# Designing a nanobody against RsfS

The target is the ribosomal silencing factor RsfS, a bacterial protein that keeps the two ribosomal subunits from joining.

Target sequence: MNLKQQLAAVTDIIEELKGEDIVTLKVLDQSADIEAIVIATGRSTQHTRGIANNVKIEAKRLGMKVVGIEGTETGHWILVDLAEVVVHVMSAKTREFYKLEKLWTGADEAEDSAPIKDNNA

Starting nanobody: QVQLVESGGGLVQAGGSLRLSCAASGRTGRFRTMGWYRQAPGKQRELVAAINLLGFANYGDFVKGRFTISRGNAKNTVYLQMNSLSVEDTAVYYCAASDRLLTPDGPRRPENWDYWGQGTQVTVSS

A model of the two together, with the target as the first chain:
């Protein structure tokens, strides 16, 4: 399954589960093992878990590699690592706070060079 | 066989700075997360900083903006810039690595880390 097929499959799963504000970003760093990032919003912690778990299950059924899933305990930010594709399922509040998609736009959206902050652990 | 080797530790006066380095050998691919823990005498090991392949960084609460983790240009190399050091920062600092992208809370759990270095001593004198 090539990258285009993987992104289409992931996006279709998220849309089927009513995930919101789906954004796909390509990672341009040729030295990275990760090719793309998909970000989606869930309406509740249960909704984010439902989306993320279904992405994991259906991606594995379709033959994608599942490296792992992180953040299900709180449900505000869940990361599904599909090796070449990393899926972020986040609450609207958490997504706005971290502004992940702005870190990869690369144009005139330069933030200060500070590293990405963690969640409010 | 994976080995993580720390360097840059030593003795420094309070208010001073140190830069720790960690390099890995015995691994063909990139670790998905690398980081730093520390352990002072009589205390439990605690997270100092972590950074994953996406550049997302986590810090222990005690860092309070004084330390910065970064990835190096060489594969599987990380740095810890430590500024405004105090005697409470005296500890053995361990490099650690994981095969998983550890965020948001994952780096705080030592059991989530697959490989550990032997540590480098940092001693802050008053």
């Amino acid at each position: 399954m090539n990258l285009k097929q993987q992104l289409a499959a992931v996006t279709d799963i998220i849309e089927e589960l009513k995930g919101e504000d789906i954004v796909t970003l390509k990672v341009l760093d040729q030295s990275a093992d990760i090719e793309a990032i998909v970000i989606a919003t869930g309406r509740s912690t249960q909704h984010t878990r439902g989306i993320a778990n279904n992405v994991k299950i259906e991606a594995k059924r379709l033959g994608m590699k599942v490296v792992g899933i992180e953040g299900t305990e709180t449900g505000h930010w869940i990361l599904v690592d599909l090796a070449e594709v990393v899926v972020h399922v986040m609450s609207a509040k958490t997504r706005e706070f971290y502004k992940l998609e702005k870190l990869w736009t690369g144009a005139d959206e330069a933030e200060d060079s500070a590293p990405i902050k963690d969640n409010n652990a | 066989q994976v080995q993580l080797v720390e360097s840059g530790g030593g003795l420094v006066q309070a208010g001073g700075s140190l830069r720790l380095s960690c390099a890995a050998s015995g691994r063909t691919g990139r670790f998905r997360t690398m980081g730093w823990y520390r352990q002072a005498p009589g205390k439990q090991r605690e997270l100092v900083a972590a950074i994953n392949l996406l550049g997302f960084a986590n810090y222990g609460d005690f860092v309070k903006g004084r330390f910065t983790i970064s990835r190096g240009n060489a594969k599987n190399t990380v740095y810890l810039q430590m500024n405004s050091l105090s005697v409470e920062d005296t500890a053995v600092y361990y490099c650690a690595a994981s095969d998983r992208l550890l965020t948001p809370d994952g780096p705080r759990r030592p059991e989530n880390w697959d490989y550990w270095g032997q540590g480098t001593q940092v001693t802050v004198s008053s």

The site on RsfS combines hydrophobic residues from strands (I37, W77, L79, V86), helices (Y98, L100, L103, W104) and a loop (I34) with the acidic D33, E70, E73 and D81. The nanobody approaches it with three binding loops, CDR1 to CDR3. Residues are numbered sequentially along each chain, without an antibody scheme.

All structures and binding outcomes here are computed, and none is measured. Each mutant is made from and compared with the reference, the best design so far.

## 1. R32Y + G55S + R109K

What happens when all three loops change at once?

Result: The mutant is predicted to bind far worse. In the reference, binder R32 lies against target I34, forms a salt bridge with D81 and hydrogen-bonds to the A83 backbone. Binder R109 pairs with target E73, while binder G55 hardly makes contact. Tyrosine cannot keep the D81 salt bridge, a plausible cost, but the mutant has no reliable pose to confirm this.

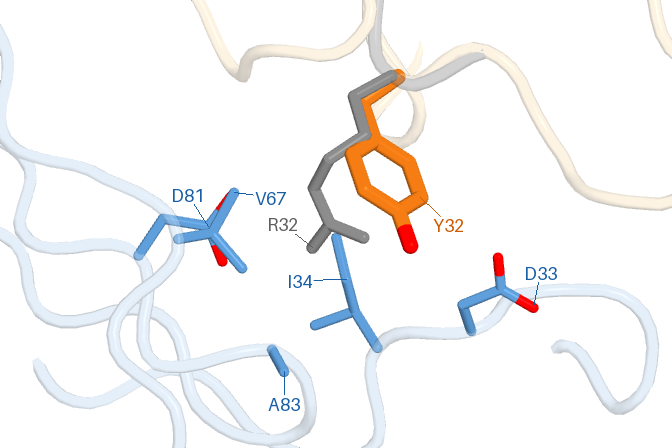
R32Y is laid onto the reference pose near target I34, D81 and A83, with the old side chain gray, the new one orange and target residues blue. The close-ups each come from a single predicted structure, whose polar contacts are dashed; the description keeps to bonds found in a majority of the models.

## 2. R32Y + P104G + R109F

How does the same tyrosine fare alongside two CDR3 mutations?

Result: Predicted affinity falls sharply, and the binder again cannot be placed with confidence. The mutations remove the positive charges facing target D81 and E73, plus the proline ring resting on target W77. R32Y is common to both mutants so far, but its own effect is not isolated.

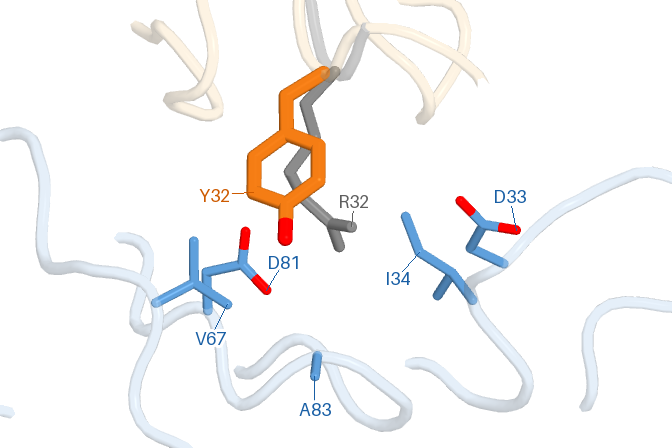
R32Y is overlaid on the reference pose beside target D33, I34 and D81.

## 3. T103I + D105E

What follows from two slightly larger side chains in CDR3?

Result: The pair is computed to be highly favorable and becomes the reference. Binder T103 touched only target L79. In a shifted pose, I103 also reaches target E70 and W77. Binder residue 105 merely grazes target T74 before and after. The likelier source of the gain is therefore isoleucine, whose larger nonpolar surface suits tryptophan and leucine neighbors.

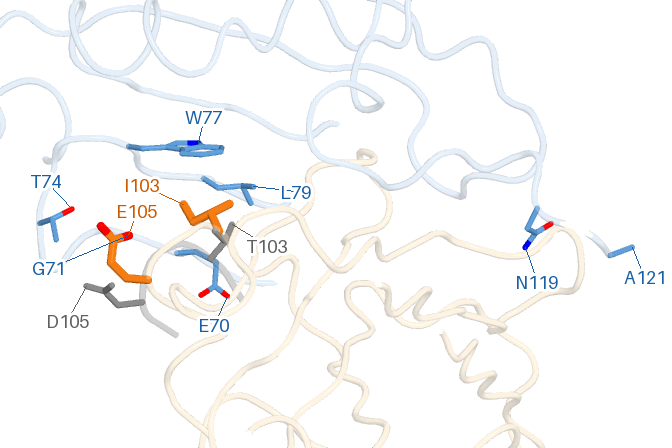
T103I and D105E are shown with target E70, T74, W77 and L79.

## 4. E105D + W113F

Does it matter if aspartate returns to position 105 while a CDR3 aromatic shrinks?

Result: The change is predicted to be about neutral, so the reference stays. Binder residue 105 trades a faint contact with target T74 for one with A121, and neither aromatic at binder position 113 steadily touches RsfS. This supports I103 as the main source of the previous gain.

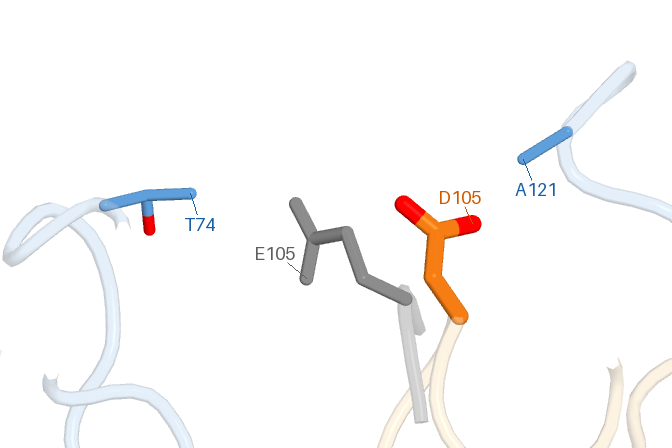
E105D is shown with target T74 and A121.

## 5. L53W + D99L + L102K

What do a bulkier CDR2 and altered CDR3 charges do?

Result: The predicted effect is strongly negative. In the reference, binder L53 rests on target I34, while binder D99 and L102 only brush target V67 and E70, respectively. Tryptophan may crowd the space by I34, but no dependable pose emerges, leaving the cause open.

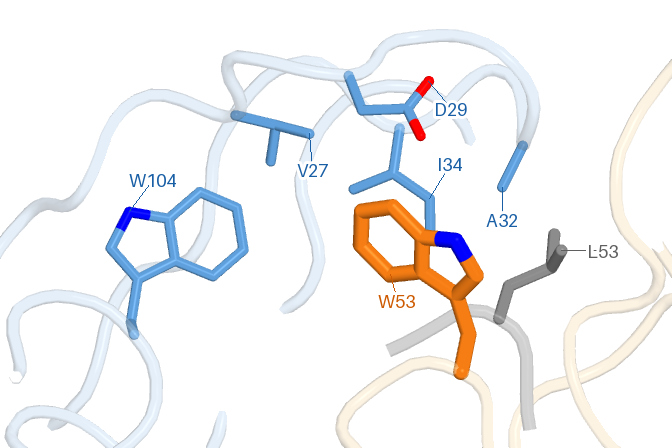
L53W is shown near target A32, I34 and W104.

## 6. R30S + R100K + I103N

How does the binder respond to replacing two arginines and making position 103 polar?

Result: It is predicted to bind much worse. Binder N103 keeps contact with target W77 and hydrogen-bonds to its backbone, but loses E70 and L79. Binder K100, though still positive, loses the salt bridge to target E70. Binder S30 keeps a backbone hydrogen bond to target S31 but leaves D33, and binder L53 slips off target I34. The new hydrogen bond apparently cannot repay these losses.

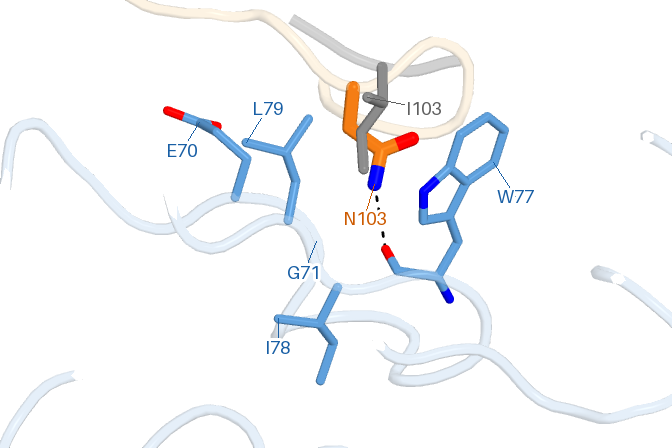
I103N is shown with target E70, W77 and L79.

## 7. R30P + E105D + G106T

What comes of a CDR1 proline with two adjacent CDR3 mutations?

Result: The combination is computed to be unfavorable. Binder R30 hydrogen-bonded to the target S31 backbone and lay against S31 and D33, whereas P30 only skims them. In the shifted pose, binder D105 meets target W77, and binder T106 scarcely reaches target E70 and G71. These contacts do not single out a cause.

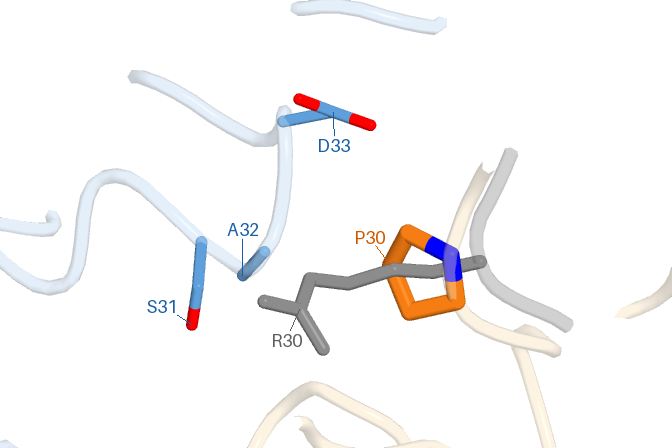
R30P is shown beside target S31, A32 and D33.

## 8. Y59N + G106T + P107S

How does G106T behave in different company?

Result: Predicted affinity rises, and all three mutations enter the reference. Where glycine made no steady contact, binder T106 now rests on target E70 and hydrogen-bonds to it. The pose shifts, bringing binder L54 onto target V86 and binder E105 onto target G71, although close to the like charge of E73. Binder positions 59 and 107 make no steady contact. Removing the neighboring proline may help threonine settle, but that is untested.

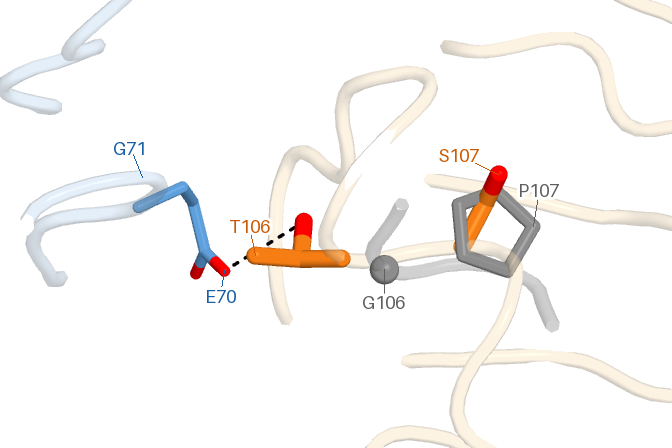
G106T and P107S are shown with target E70 and G71.

## 9. L53F + F56Y

What is the effect of enlarging two CDR2 side chains?

Result: The pair is predicted to be strongly deleterious. Binder F53 exchanges leucine's packing on target I34 for glancing contacts along that loop. Binder Y56 keeps target W77, L100 and L103 but loses Y98. Hydrogen bonds from binder R30 and E105 to the target backbone also disappear, suggesting that the added bulk unseats the nanobody.

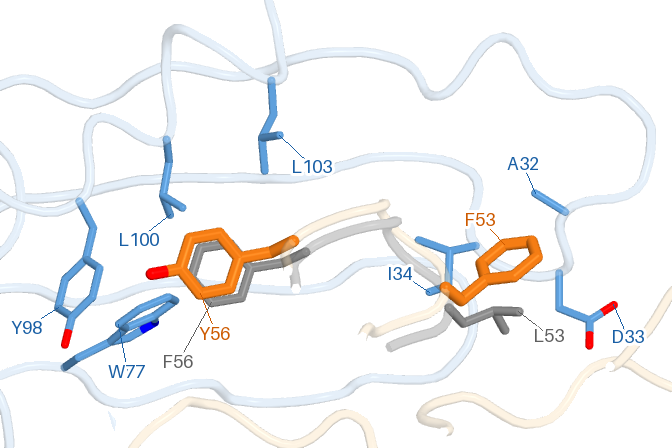
L53F and F56Y are shown with target I34, W77, Y98, L100 and L103.

## 10. L101F + I103P + T106E

What if three CDR3 contact residues change together?

Result: Predicted affinity falls steeply. Binder F101 keeps target L79, D81 and V86 and adds I34, but binder R32 loses its own contact with I34. Binder P103 no longer reaches target L79. Binder E106 gives up the hydrogen bond to target E70 and lies on G71, perhaps because the two carboxylates repel.

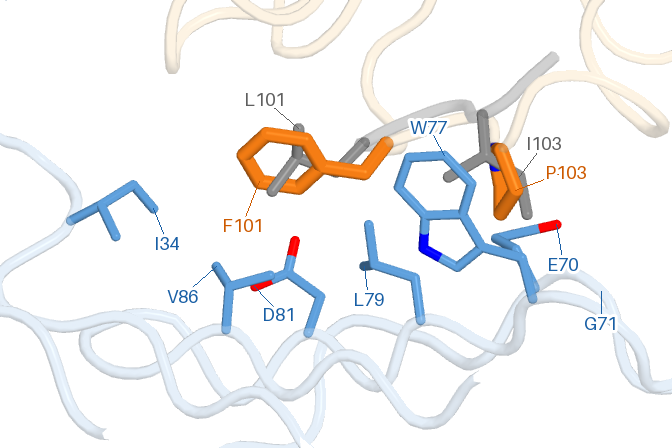
L101F and I103P are shown with target I34, W77, L79, D81 and V86.

## 11. G55D + L102W + I103L

How does leucine serve at position 103, together with a new aspartate and tryptophan?

Result: This mutant is predicted to bind worse. Binder L103 meets the same target residues as isoleucine, and binder D55 makes no steady contact. Binder W102 settles on target E70, while binder R100 loses its packing there. Binder E105 also loses target G71 and its hydrogen bond to the T74 backbone. The cost may lie in these displaced neighbors.

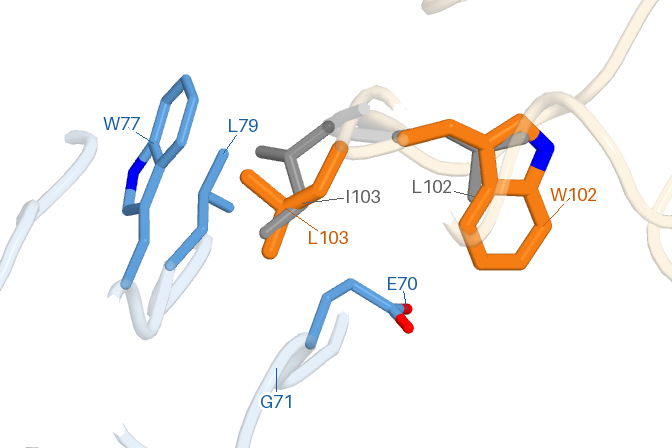
L102W and I103L are shown with target E70, W77 and L79.

## 12. L54F + E105L

What results from an aromatic at position 54 and a nonpolar residue at 105?

Result: The predicted effect is negative. Binder F54 keeps target I37 and W104 but trades I34 and V86 for L79 and H88. Binder L105 removes the like-charge pairing with target E73 and still touches T74, yet glutamate's hydrogen bonds to T74 are gone. Binder R32 and T106 also lose packing. The lost contacts seem to outweigh any relief from repulsion.

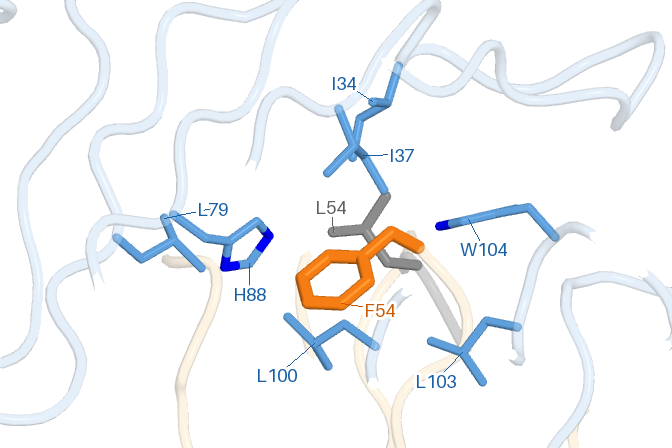
L54F is shown among target I34, I37, L79, H88 and W104.

## 13. A57G + D99G + T106V

What happens with two new glycines and a valine in place of threonine?

Result: The set is computed to be highly unfavorable. Valine resembles threonine in shape but lacks the hydroxyl, so binder V106 loses the hydrogen bond to target E70 and only grazes it. Binder E105 loses its hydrogen bond to the target T74 backbone as well. Both glycines make only faint contacts, though they may loosen their loops.

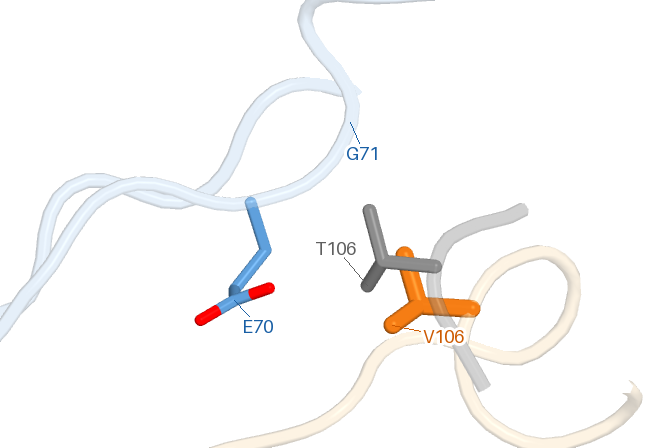
T106V is shown with target E70 and G71.

## 14. I51F + I103D

How does a charge at position 103 fare, paired with a larger residue at 51?

Result: The mutant is predicted to bind far worse and has no trustworthy pose. Aspartate would put a negative charge beside target E70, W77 and L79, where binder I103 lay, which is probably a poor match. Binder I51 has no steady target contact, so any effect of phenylalanine there may act through the nanobody's fold.

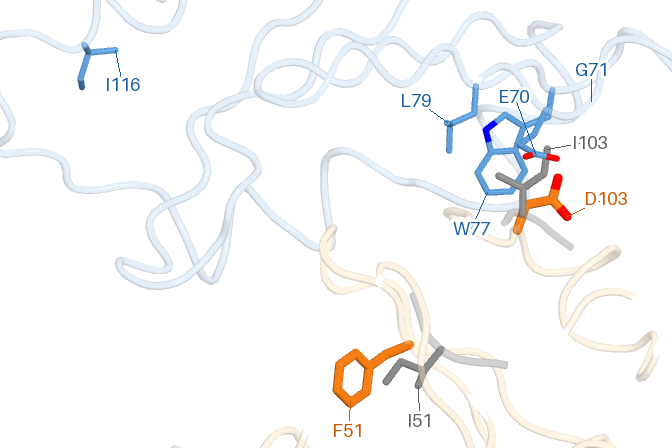
I51F and I103D are shown with target E70, W77, L79 and I116.

## 15. R30P + F56I + S98T

What does R30P do when joined by mutations in CDR2 and CDR3?

Result: The combination is predicted to be beneficial and becomes the reference. Binder P30 gives up the hydrogen bonds to target S31. Binder I56 keeps target W77 and L100 but loses Y98 and L103, and binder position 98 makes no steady contact either way. These local changes do not explain the gain. It may come from the shifted pose, in which binder R32 adds a salt bridge to target D33.

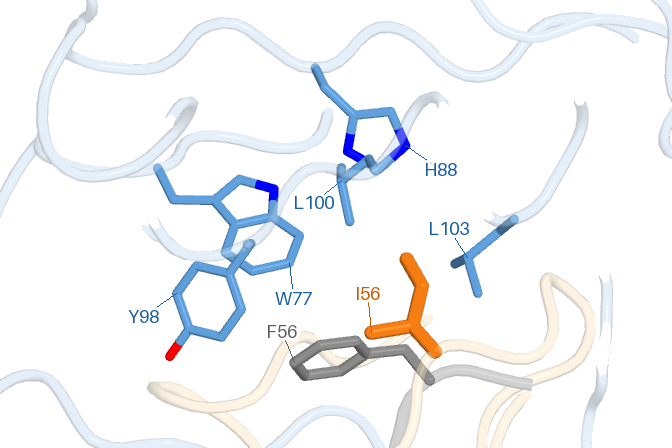
F56I is shown with target W77, Y98, L100 and L103.

## The resulting design

Mutant 15 is the best design overall and is predicted to bind far better than the start, with a confidently modelled interface. It carries R30P + F56I + Y59N + S98T + T103I + D105E + G106T + P107S.

Final sequence: QVQLVESGGGLVQAGGSLRLSCAASGRTGPFRTMGWYRQAPGKQRELVAAINLLGIANNGDFVKGRFTISRGNAKNTVYLQMNSLSVEDTAVYYCAATDRLLIPETSRRPENWDYWGQGTQVTVSS

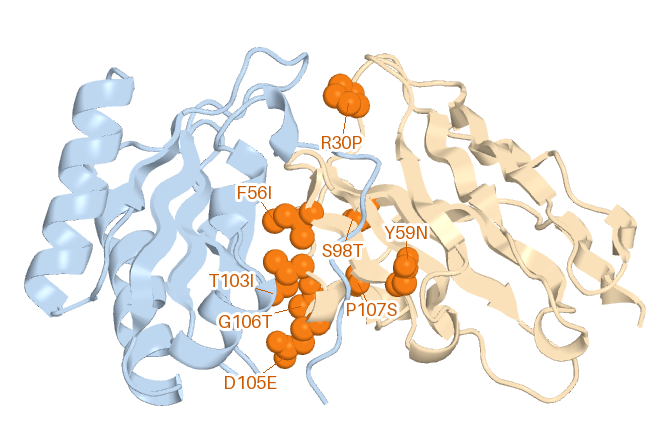
The final complex shows RsfS in pale blue and the nanobody in pale orange, with side chains that differ from the start as orange spheres.

## What does RsfS want from a binder?

The predictions favor medium-sized aliphatic side chains on the hydrophobic part of the site. The best-supported choice is binder I103, against target E70, W77 and L79. Around it, binder L53 and L54 cover target I34, with L54 extending to I37, V86 and W104. Binder L101 covers target L79 and V86, and binder I56 and P104 both meet target W77.

For the polar residues, the predictions favor complementary partners: binder R32 for target D33 and D81, binder R100 and the T106 hydroxyl for target E70, binder R109 for target E73, and binder E105 for target T74. The contacts of binder R30 appear dispensable in a suitable context.

The predictions disfavor mutants with aromatics at binder positions 53, 54, 101 or 102, a polar residue or proline at 103, valine or glutamate at 106, or replacements for the salt-bridging arginines. Because every mutant combines several mutations, these single-position preferences remain inferences.